# Mutational analysis of an antibody Fv designed against a helix-turn-helix protein

The antibody Fv covered a largely helical surface of its target, a helix-turn-helix protein from Bacillota. This surface combined polar and charged side chains with a small hydrophobic patch. All structures and effects described here were computed, with designs compared at the modelled interface, and none was measured.

Target: MNKNYIQIIRELREDNDYTQQQIAEKLGTSQTMYARYERGASELPIRHLIALSKLYGVSTDYILGLSKSK

Starting design: VH: EVQLVESGGGLVQPGGSLKLSCAASGFSLSDHYIHWVRQASGKGLEWVGRIRTKSDGGATAYAASMRGRLTISRDDSKNTAFLQMNSLKSDDTAMYYCVILEDLFLSQWGQGTLVTVSS VL: DIVMTQSPLSLSVTPGEPASISCRSSQSYLPKNGPQELEWYLQKPGQSPQPLIYLASYRASGVPDRFSGSGSGTDFTLKIIRVEAEDAGTYYCMQDLGTTYTFGQGTRLEIK

Numbering is sequential along each chain and follows no antibody scheme. Antibody residues are labelled heavy-chain or light-chain; all others belong to the target. Each variant was built on and compared with the current lead, initially the starting design.

## Heavy-chain Asp56Leu; light-chain Tyr58Phe and Tyr101Phe

Heavy-chain Asp56Leu with light-chain Tyr58Phe and Tyr101Phe ranked far worse, and gave no reliable model of the complex. In CDR-H2, the aspartate had rested against target Ser30 and Gln31, hydrogen-bonding to the Thr32 side chain and the backbone of Gln31 and Thr32. Leucine cannot accept those bonds, a plausible cause, although both tyrosines, beside target Lys54 and Glu25, also lost hydroxyls.

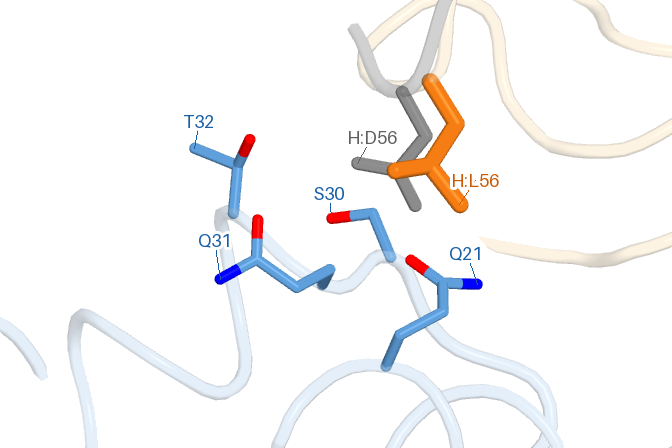
Heavy-chain Asp56Leu near target Gln21, Ser30, Gln31 and Thr32, with the old side chain gray, the new one orange and target residues blue. Only one of the repeated predictions is pictured each time, with dashes for its possible hydrogen bonds; the description keeps to bonds found in a majority of the models.

## Heavy-chain Asp56Tyr; light-chain Tyr101Lys

The predicted effect of heavy-chain Asp56Tyr with light-chain Tyr101Lys was strongly negative. No dependable binding mode emerged. The CDR-L3 tyrosine had only grazed target Glu25, so suspicion fell mainly on replacing the compact CDR-H2 carboxylate with a bulky ring.

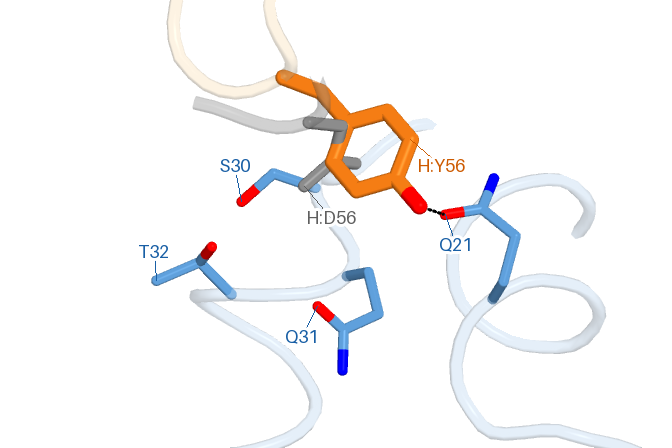
Heavy-chain Asp56Tyr beside target Ser30, Gln31 and Thr32.

## Heavy-chain Leu101Trp and Asp103Val; light-chain Tyr58Glu

Combining heavy-chain Leu101Trp and Asp103Val with light-chain Tyr58Glu was predicted to diminish binding sharply. The Fv could not be placed with confidence. In CDR-H3, the leucine had touched target Lys26, while the aspartate hydrogen-bonded to His48 and lay against Arg47 and Ala51. Valine offers neither charge nor side-chain hydrogen bonds, but its effect could not be separated from the others.

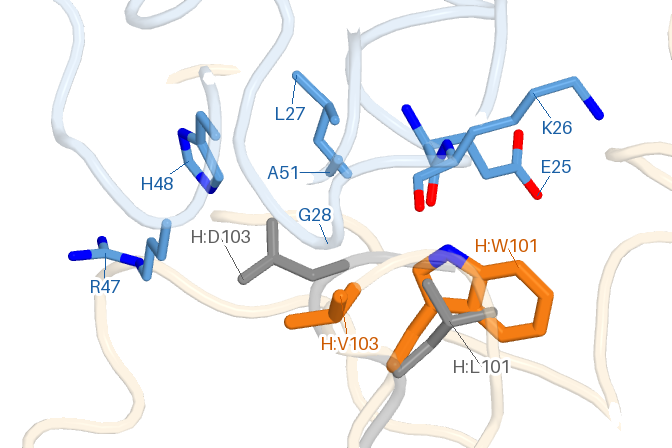
Heavy-chain Leu101Trp and Asp103Val among target Lys26, Leu27, Arg47, His48 and Ala51.

## Heavy-chain Asp56Glu and Asp103Lys

Heavy-chain Asp56Glu and Asp103Lys ranked much worse, leaving the docking uncertain. Glutamate kept the charge but may have overreached the backbone of target Gln31 and Thr32. Lysine introduced a positive charge where repulsion from Arg47 would be expected.

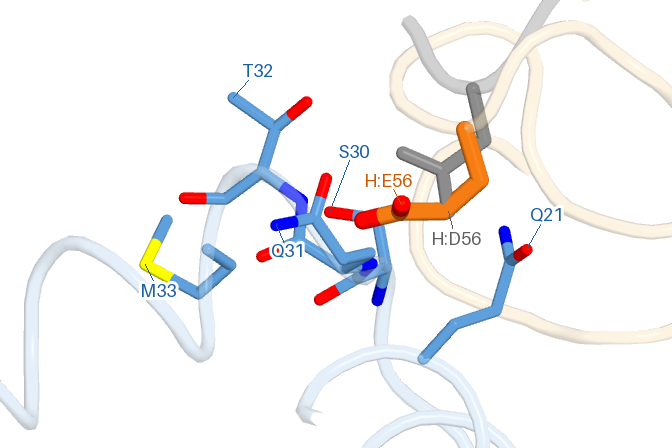
Heavy-chain Asp56Glu, overlaid on the earlier design's pose, near target Ser30, Gln31 and Thr32.

## Heavy-chain Ser55Gly, Asp56Tyr and Asp103Gly

For heavy-chain Ser55Gly, Asp56Tyr and Asp103Gly, the predicted effect was heavily negative. No convincing complex formed. The serine had made a backbone hydrogen bond to target Thr32. Both contacting carboxylates were removed, and the glycines may also have loosened the loops.

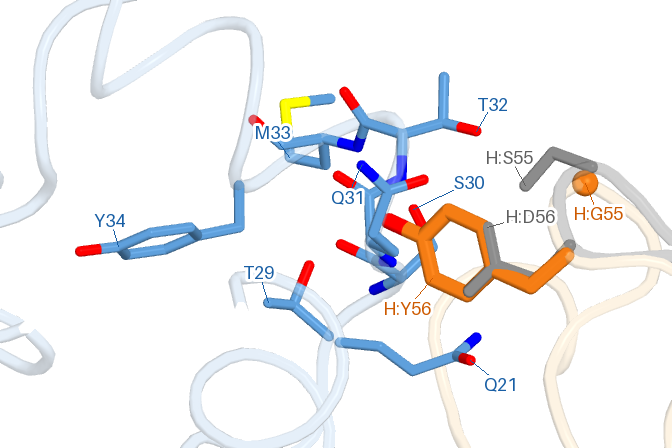
Heavy-chain Ser55Gly and Asp56Tyr, overlaid on the earlier design's pose, near target Ser30, Gln31 and Thr32.

## Heavy-chain His35Leu and Leu101Tyr; light-chain Leu55Met

Heavy-chain His35Leu and Leu101Tyr with light-chain Leu55Met ranked about level with the current lead and were not retained. Heavy-chain position 35 still made no stable contact, the tyrosine took over the packing on target Lys26, and the methionine kept Leu55 but lost Lys54.

A new salt bridge between heavy-chain Glu102 and target Arg47 may have offset losses in CDR-H2. There, heavy-chain Arg50 released target Glu25, heavy-chain Arg52 left Gln21, and heavy-chain Asp56 lost its bond to the Thr32 backbone.

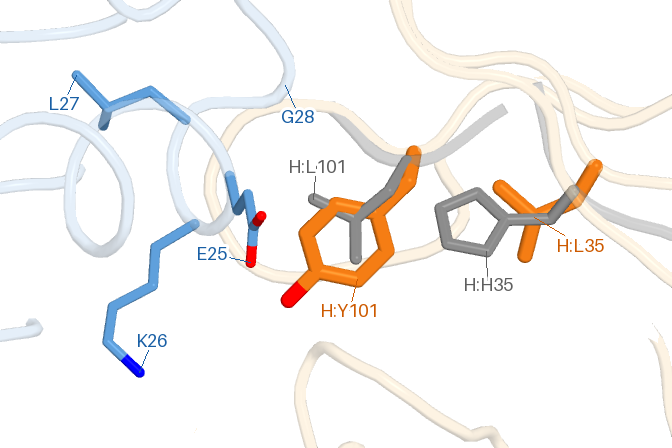
Heavy-chain His35Leu and Leu101Tyr with target Glu25, Lys26, Leu27 and Gly28.

## Heavy-chain Asp103Glu; light-chain Tyr54Ser

Heavy-chain Asp103Glu with light-chain Tyr54Ser was predicted to boost binding, and this variant became the current lead. Glutamate preserved the backbone pairing with target Leu27 and the hydrogen bond to His48. It gave up Ala51 but formed a salt bridge with Arg47, probably through its longer reach. The framework serine abandoned the tyrosine's packing and hydrogen bond with target Lys54, making the glutamate the likelier contributor.

Elsewhere, heavy-chain Tyr33, heavy-chain Ser55 and light-chain Pro35 gained packing on target Ser30, Thr32 and Tyr18, respectively, while heavy-chain Arg50 lost its bridge to Glu25.

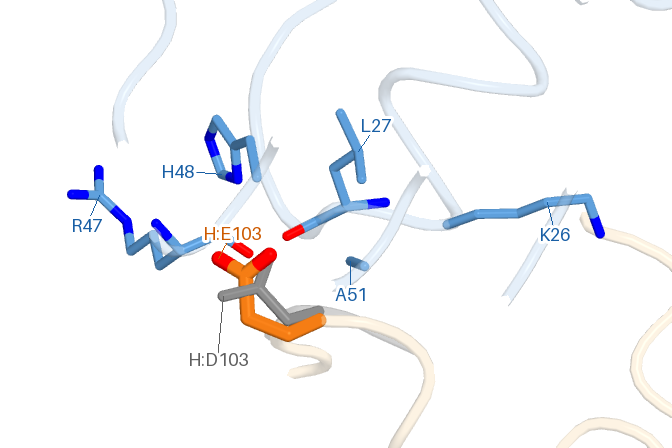
Heavy-chain Asp103Glu beside target Leu27, Arg47, His48 and Ala51.

## Heavy-chain Leu104Phe; light-chain Ser54Tyr and Leu97Asp

The predicted effect of heavy-chain Leu104Phe with light-chain Ser54Tyr and Leu97Asp was positive, and all were carried forward. Like leucine, phenylalanine paired with the backbone of target Lys26 and lay against Lys26, Ala51 and Leu55. Its larger ring may have filled this hydrophobic patch more fully. The restored tyrosine again covered Lys54, whereas light-chain position 97 had no lasting contact before or after.

Heavy-chain Glu103 and light-chain Glu37 gained packing on target Ala51 and Lys26, respectively; heavy-chain Leu101 left Lys26, and light-chain Pro35 left Tyr18. No mutation could be credited alone.

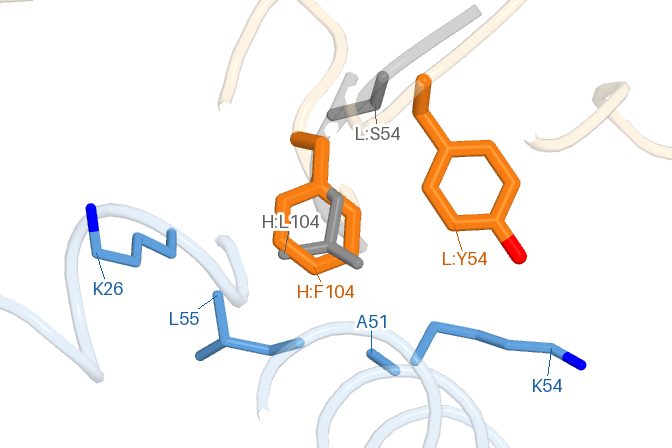
Heavy-chain Leu104Phe and light-chain Ser54Tyr against target Lys26, Ala51, Lys54 and Leu55.

## Heavy-chain Tyr33Phe and Arg52Lys

Heavy-chain Tyr33Phe and Arg52Lys ranked far worse, with no trustworthy placement of the Fv. In the current lead, the CDR-H1 tyrosine hydrogen-bonded to target Gln21 and the Gln31 backbone, while the arginine touched Gln21 and formed a salt bridge with Glu25. Though conservative, these mutations removed a hydroxyl and a guanidinium group, either of which may have been needed.

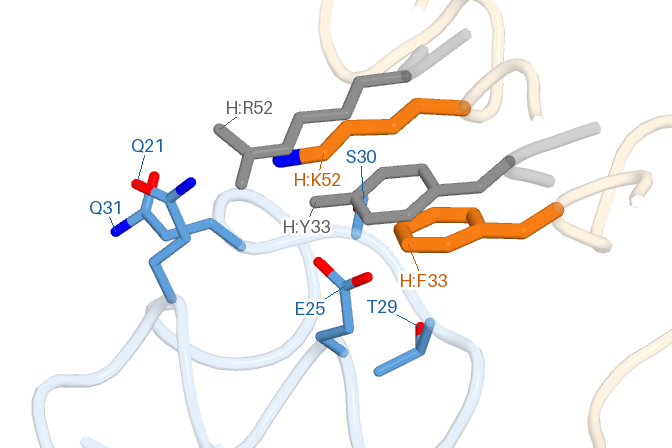
Heavy-chain Tyr33Phe and Arg52Lys near target Gln21, Glu25, Ser30 and Gln31.

## Heavy-chain Arg52Glu and Phe104Ile

Introducing heavy-chain Arg52Glu and Phe104Ile was predicted to diminish binding greatly. The modelled complex was unreliable. Charge reversal presumably turned attraction to target Glu25 into repulsion, and β-branched isoleucine may have fitted the Ala51 and Leu55 patch less well than leucine or phenylalanine.

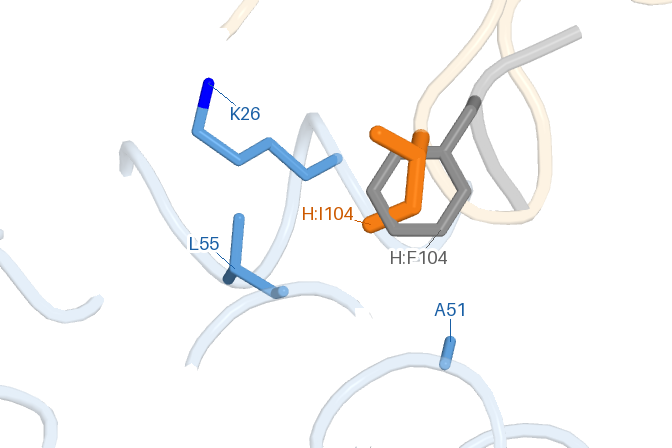
Heavy-chain Phe104Ile beside target Lys26, Ala51 and Leu55.

## Heavy-chain Glu103Asp; light-chain Glu37Leu and Tyr58Asn

Heavy-chain Glu103Asp with light-chain Glu37Leu and Tyr58Asn had a strongly negative predicted effect. No clear binding mode remained. The starting design had accommodated the aspartate, so that reversion seemed an insufficient explanation. Leucine could not reproduce the CDR-L1 glutamate's salt bridge with target Lys26 or hydrogen bond to Tyr18, and asparagine removed the ring beside Lys54.

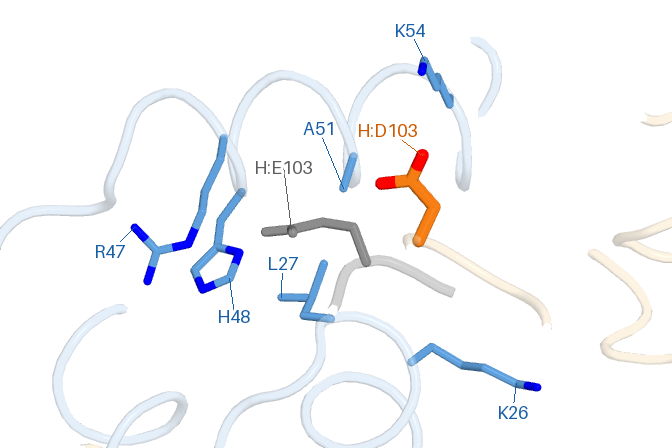
Heavy-chain Glu103Asp near target Leu27, Arg47, His48 and Ala51.

## Heavy-chain Tyr33Trp; light-chain Tyr58Phe

The variant with heavy-chain Tyr33Trp and light-chain Tyr58Phe ranked much worse. Phenylalanine maintained the contact with target Lys54. Tryptophan still touched Glu25 but lost Ser30 and the hydrogen bonds to Gln21 and Gln31, making it the more probable cause. Heavy-chain Arg52 also lost its bridge to target Glu25, which now lay near the similarly charged light-chain Asp96, and light-chain Glu37 stopped packing on Lys26.

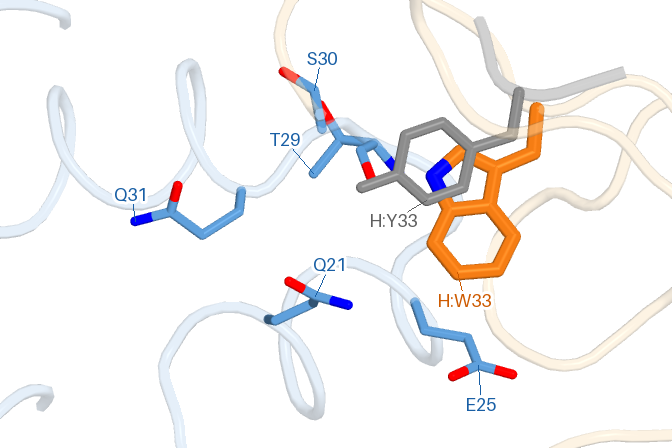
Heavy-chain Tyr33Trp among target Gln21, Glu25, Ser30 and Gln31.

## Heavy-chain Asp56Trp and Phe104Gln

Together, heavy-chain Asp56Trp and Phe104Gln were predicted to diminish binding severely. The orientation of the Fv was unresolved. Each mutation seemed to oppose the local chemistry, bringing a large ring to the polar site at target Gln31 and Thr32, and a polar amide to the hydrophobic patch.

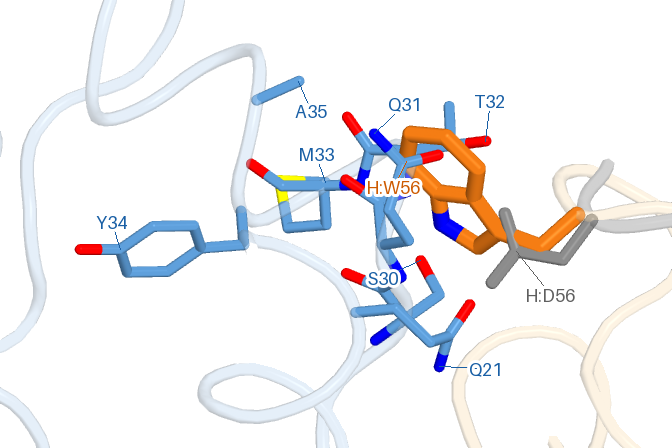
Heavy-chain Asp56Trp, overlaid on the earlier design's pose, near target Ser30, Gln31 and Thr32.

## Heavy-chain Arg50Asp and Glu102Lys; light-chain Tyr54Asn

Heavy-chain Arg50Asp and Glu102Lys with light-chain Tyr54Asn ranked far worse and yielded no credible complex. The old contacts explained little: the arginine only brushed target Glu25, the glutamate skimmed Leu27 and Gly28, and the tyrosine on Lys54 had earlier been replaceable. The reversed charges may have been repelled by target Glu25 and Arg47.

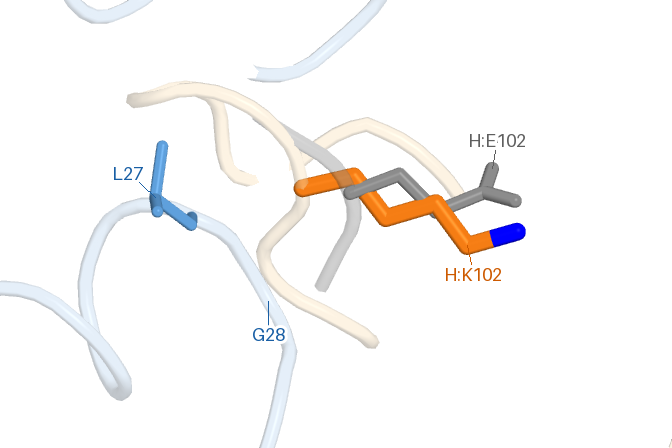
Heavy-chain Glu102Lys beside target Leu27 and Gly28.

## Heavy-chain Tyr33Leu, Ser55Asp and Asp56Glu

With heavy-chain Tyr33Leu, Ser55Asp and Asp56Glu, the predicted effect was sharply negative. Leucine retained only the packing on target Glu25, and the new aspartate scarcely reached Thr32, to which serine had hydrogen-bonded. Glutamate still contacted Ser30 and bonded to the Gln31 backbone, but no longer to Thr32. This polar network apparently required precise side-chain geometry.

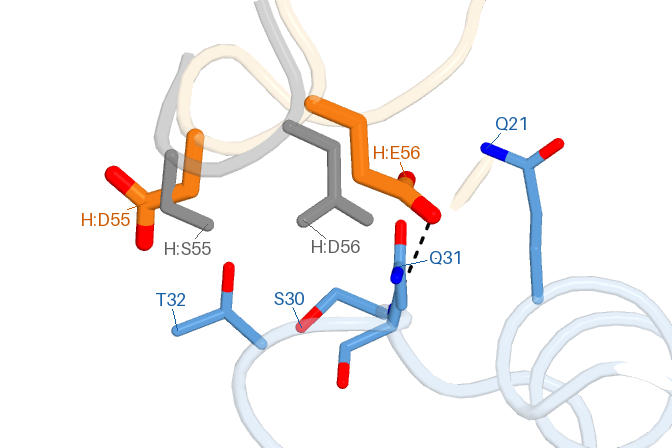
Heavy-chain Ser55Asp and Asp56Glu near target Ser30, Gln31 and Thr32.

## Heavy-chain Ser55Asp; light-chain Tyr58Arg and Tyr101Phe

Heavy-chain Ser55Asp with light-chain Tyr58Arg and Tyr101Phe ranked much worse. Aspartate kept the backbone bond and packing at target Thr32 but lost the serine's side-chain hydrogen bond. Arginine exchanged packing on Lys54 for a bond to its backbone, and phenylalanine settled against Glu25.

Target Glu25 again lost its bridge with heavy-chain Arg52 and lay near light-chain Asp96, probably an unfavorable exchange. Heavy-chain Glu103 and light-chain Glu37 also lost packing on Ala51 and Lys26, respectively.

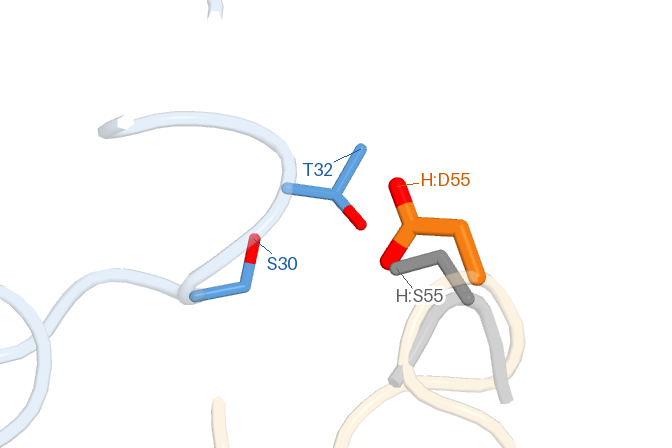
Heavy-chain Ser55Asp beside target Ser30 and Thr32.

## Light-chain Pro35Asn and Tyr58Phe

Light-chain Pro35Asn and Tyr58Phe were predicted to boost binding, and both were retained. In CDR-L1, proline had simply rested on target Leu55. Asparagine, which has both a side-chain amide and the backbone NH that proline lacks, hydrogen-bonded to the Lys54 backbone and paired backbone to backbone with Leu55. Phenylalanine kept the packing on Lys54, so the new bonds were the likelier source of improvement. Light-chain Lys32 also reached target Asp17, while light-chain Glu37 lost packing on Lys26 but kept its salt bridge.

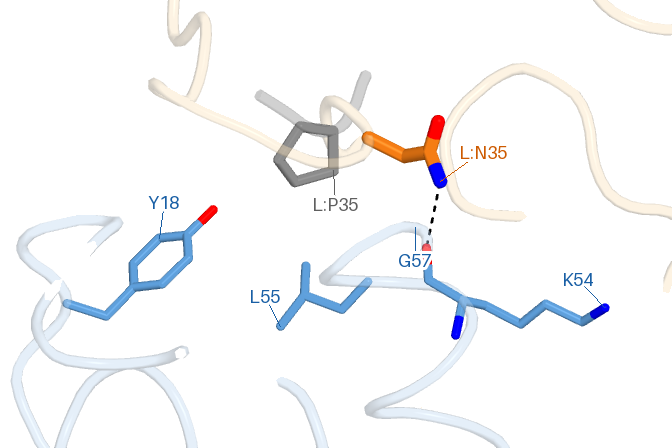
Light-chain Pro35Asn near target Tyr18, Lys54, Leu55 and Gly57.

## What the predictions favored against this target

That variant was the best overall, ranking far better than the starting design, with a confidently predicted interface. It carried heavy-chain Asp103Glu and Leu104Phe and light-chain Pro35Asn, Tyr58Phe and Leu97Asp.

Final design: VH: EVQLVESGGGLVQPGGSLKLSCAASGFSLSDHYIHWVRQASGKGLEWVGRIRTKSDGGATAYAASMRGRLTISRDDSKNTAFLQMNSLKSDDTAMYYCVILEEFFLSQWGQGTLVTVSS VL: DIVMTQSPLSLSVTPGEPASISCRSSQSYLPKNGNQELEWYLQKPGQSPQPLIYLASFRASGVPDRFSGSGSGTDFTLKIIRVEAEDAGTYYCMQDDGTTYTFGQGTRLEIK

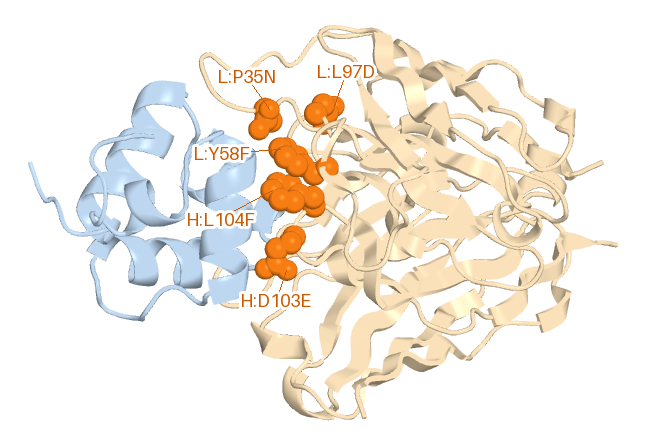
The final complex, with the target pale blue, the antibody pale orange and side chains that differ from the start as orange spheres.

Because mutations were always combined, preferences at single positions remained inferences. At the polar site formed by target Gln21 and Ser30 to Thr32, the predictions favored heavy-chain Tyr33, Ser55 and Asp56, whose hydroxyls and short carboxylate supplied hydrogen bonds. They also favored complementary charges: heavy-chain Arg50 and Arg52 for target Glu25, heavy-chain Glu103 for Arg47, light-chain Glu37 for Lys26, and light-chain Lys32 for Asp17.

The patch at target Ala51 and Leu55 suited a hydrophobic side chain, preferably heavy-chain Phe104, with CDR-H3 paired to the backbone of Lys26 and Leu27. Around target Lys54 and Leu55, the favored arrangement combined packing by light-chain Tyr54, Leu55 and Phe58 with hydrogen bonds from light-chain Asn35.

The predictions argued against reversing interface charges, bringing acidic groups near target Glu25, placing polar or β-branched residues at heavy-chain position 104, and replacing heavy-chain Tyr33 or Asp56, even with close relatives.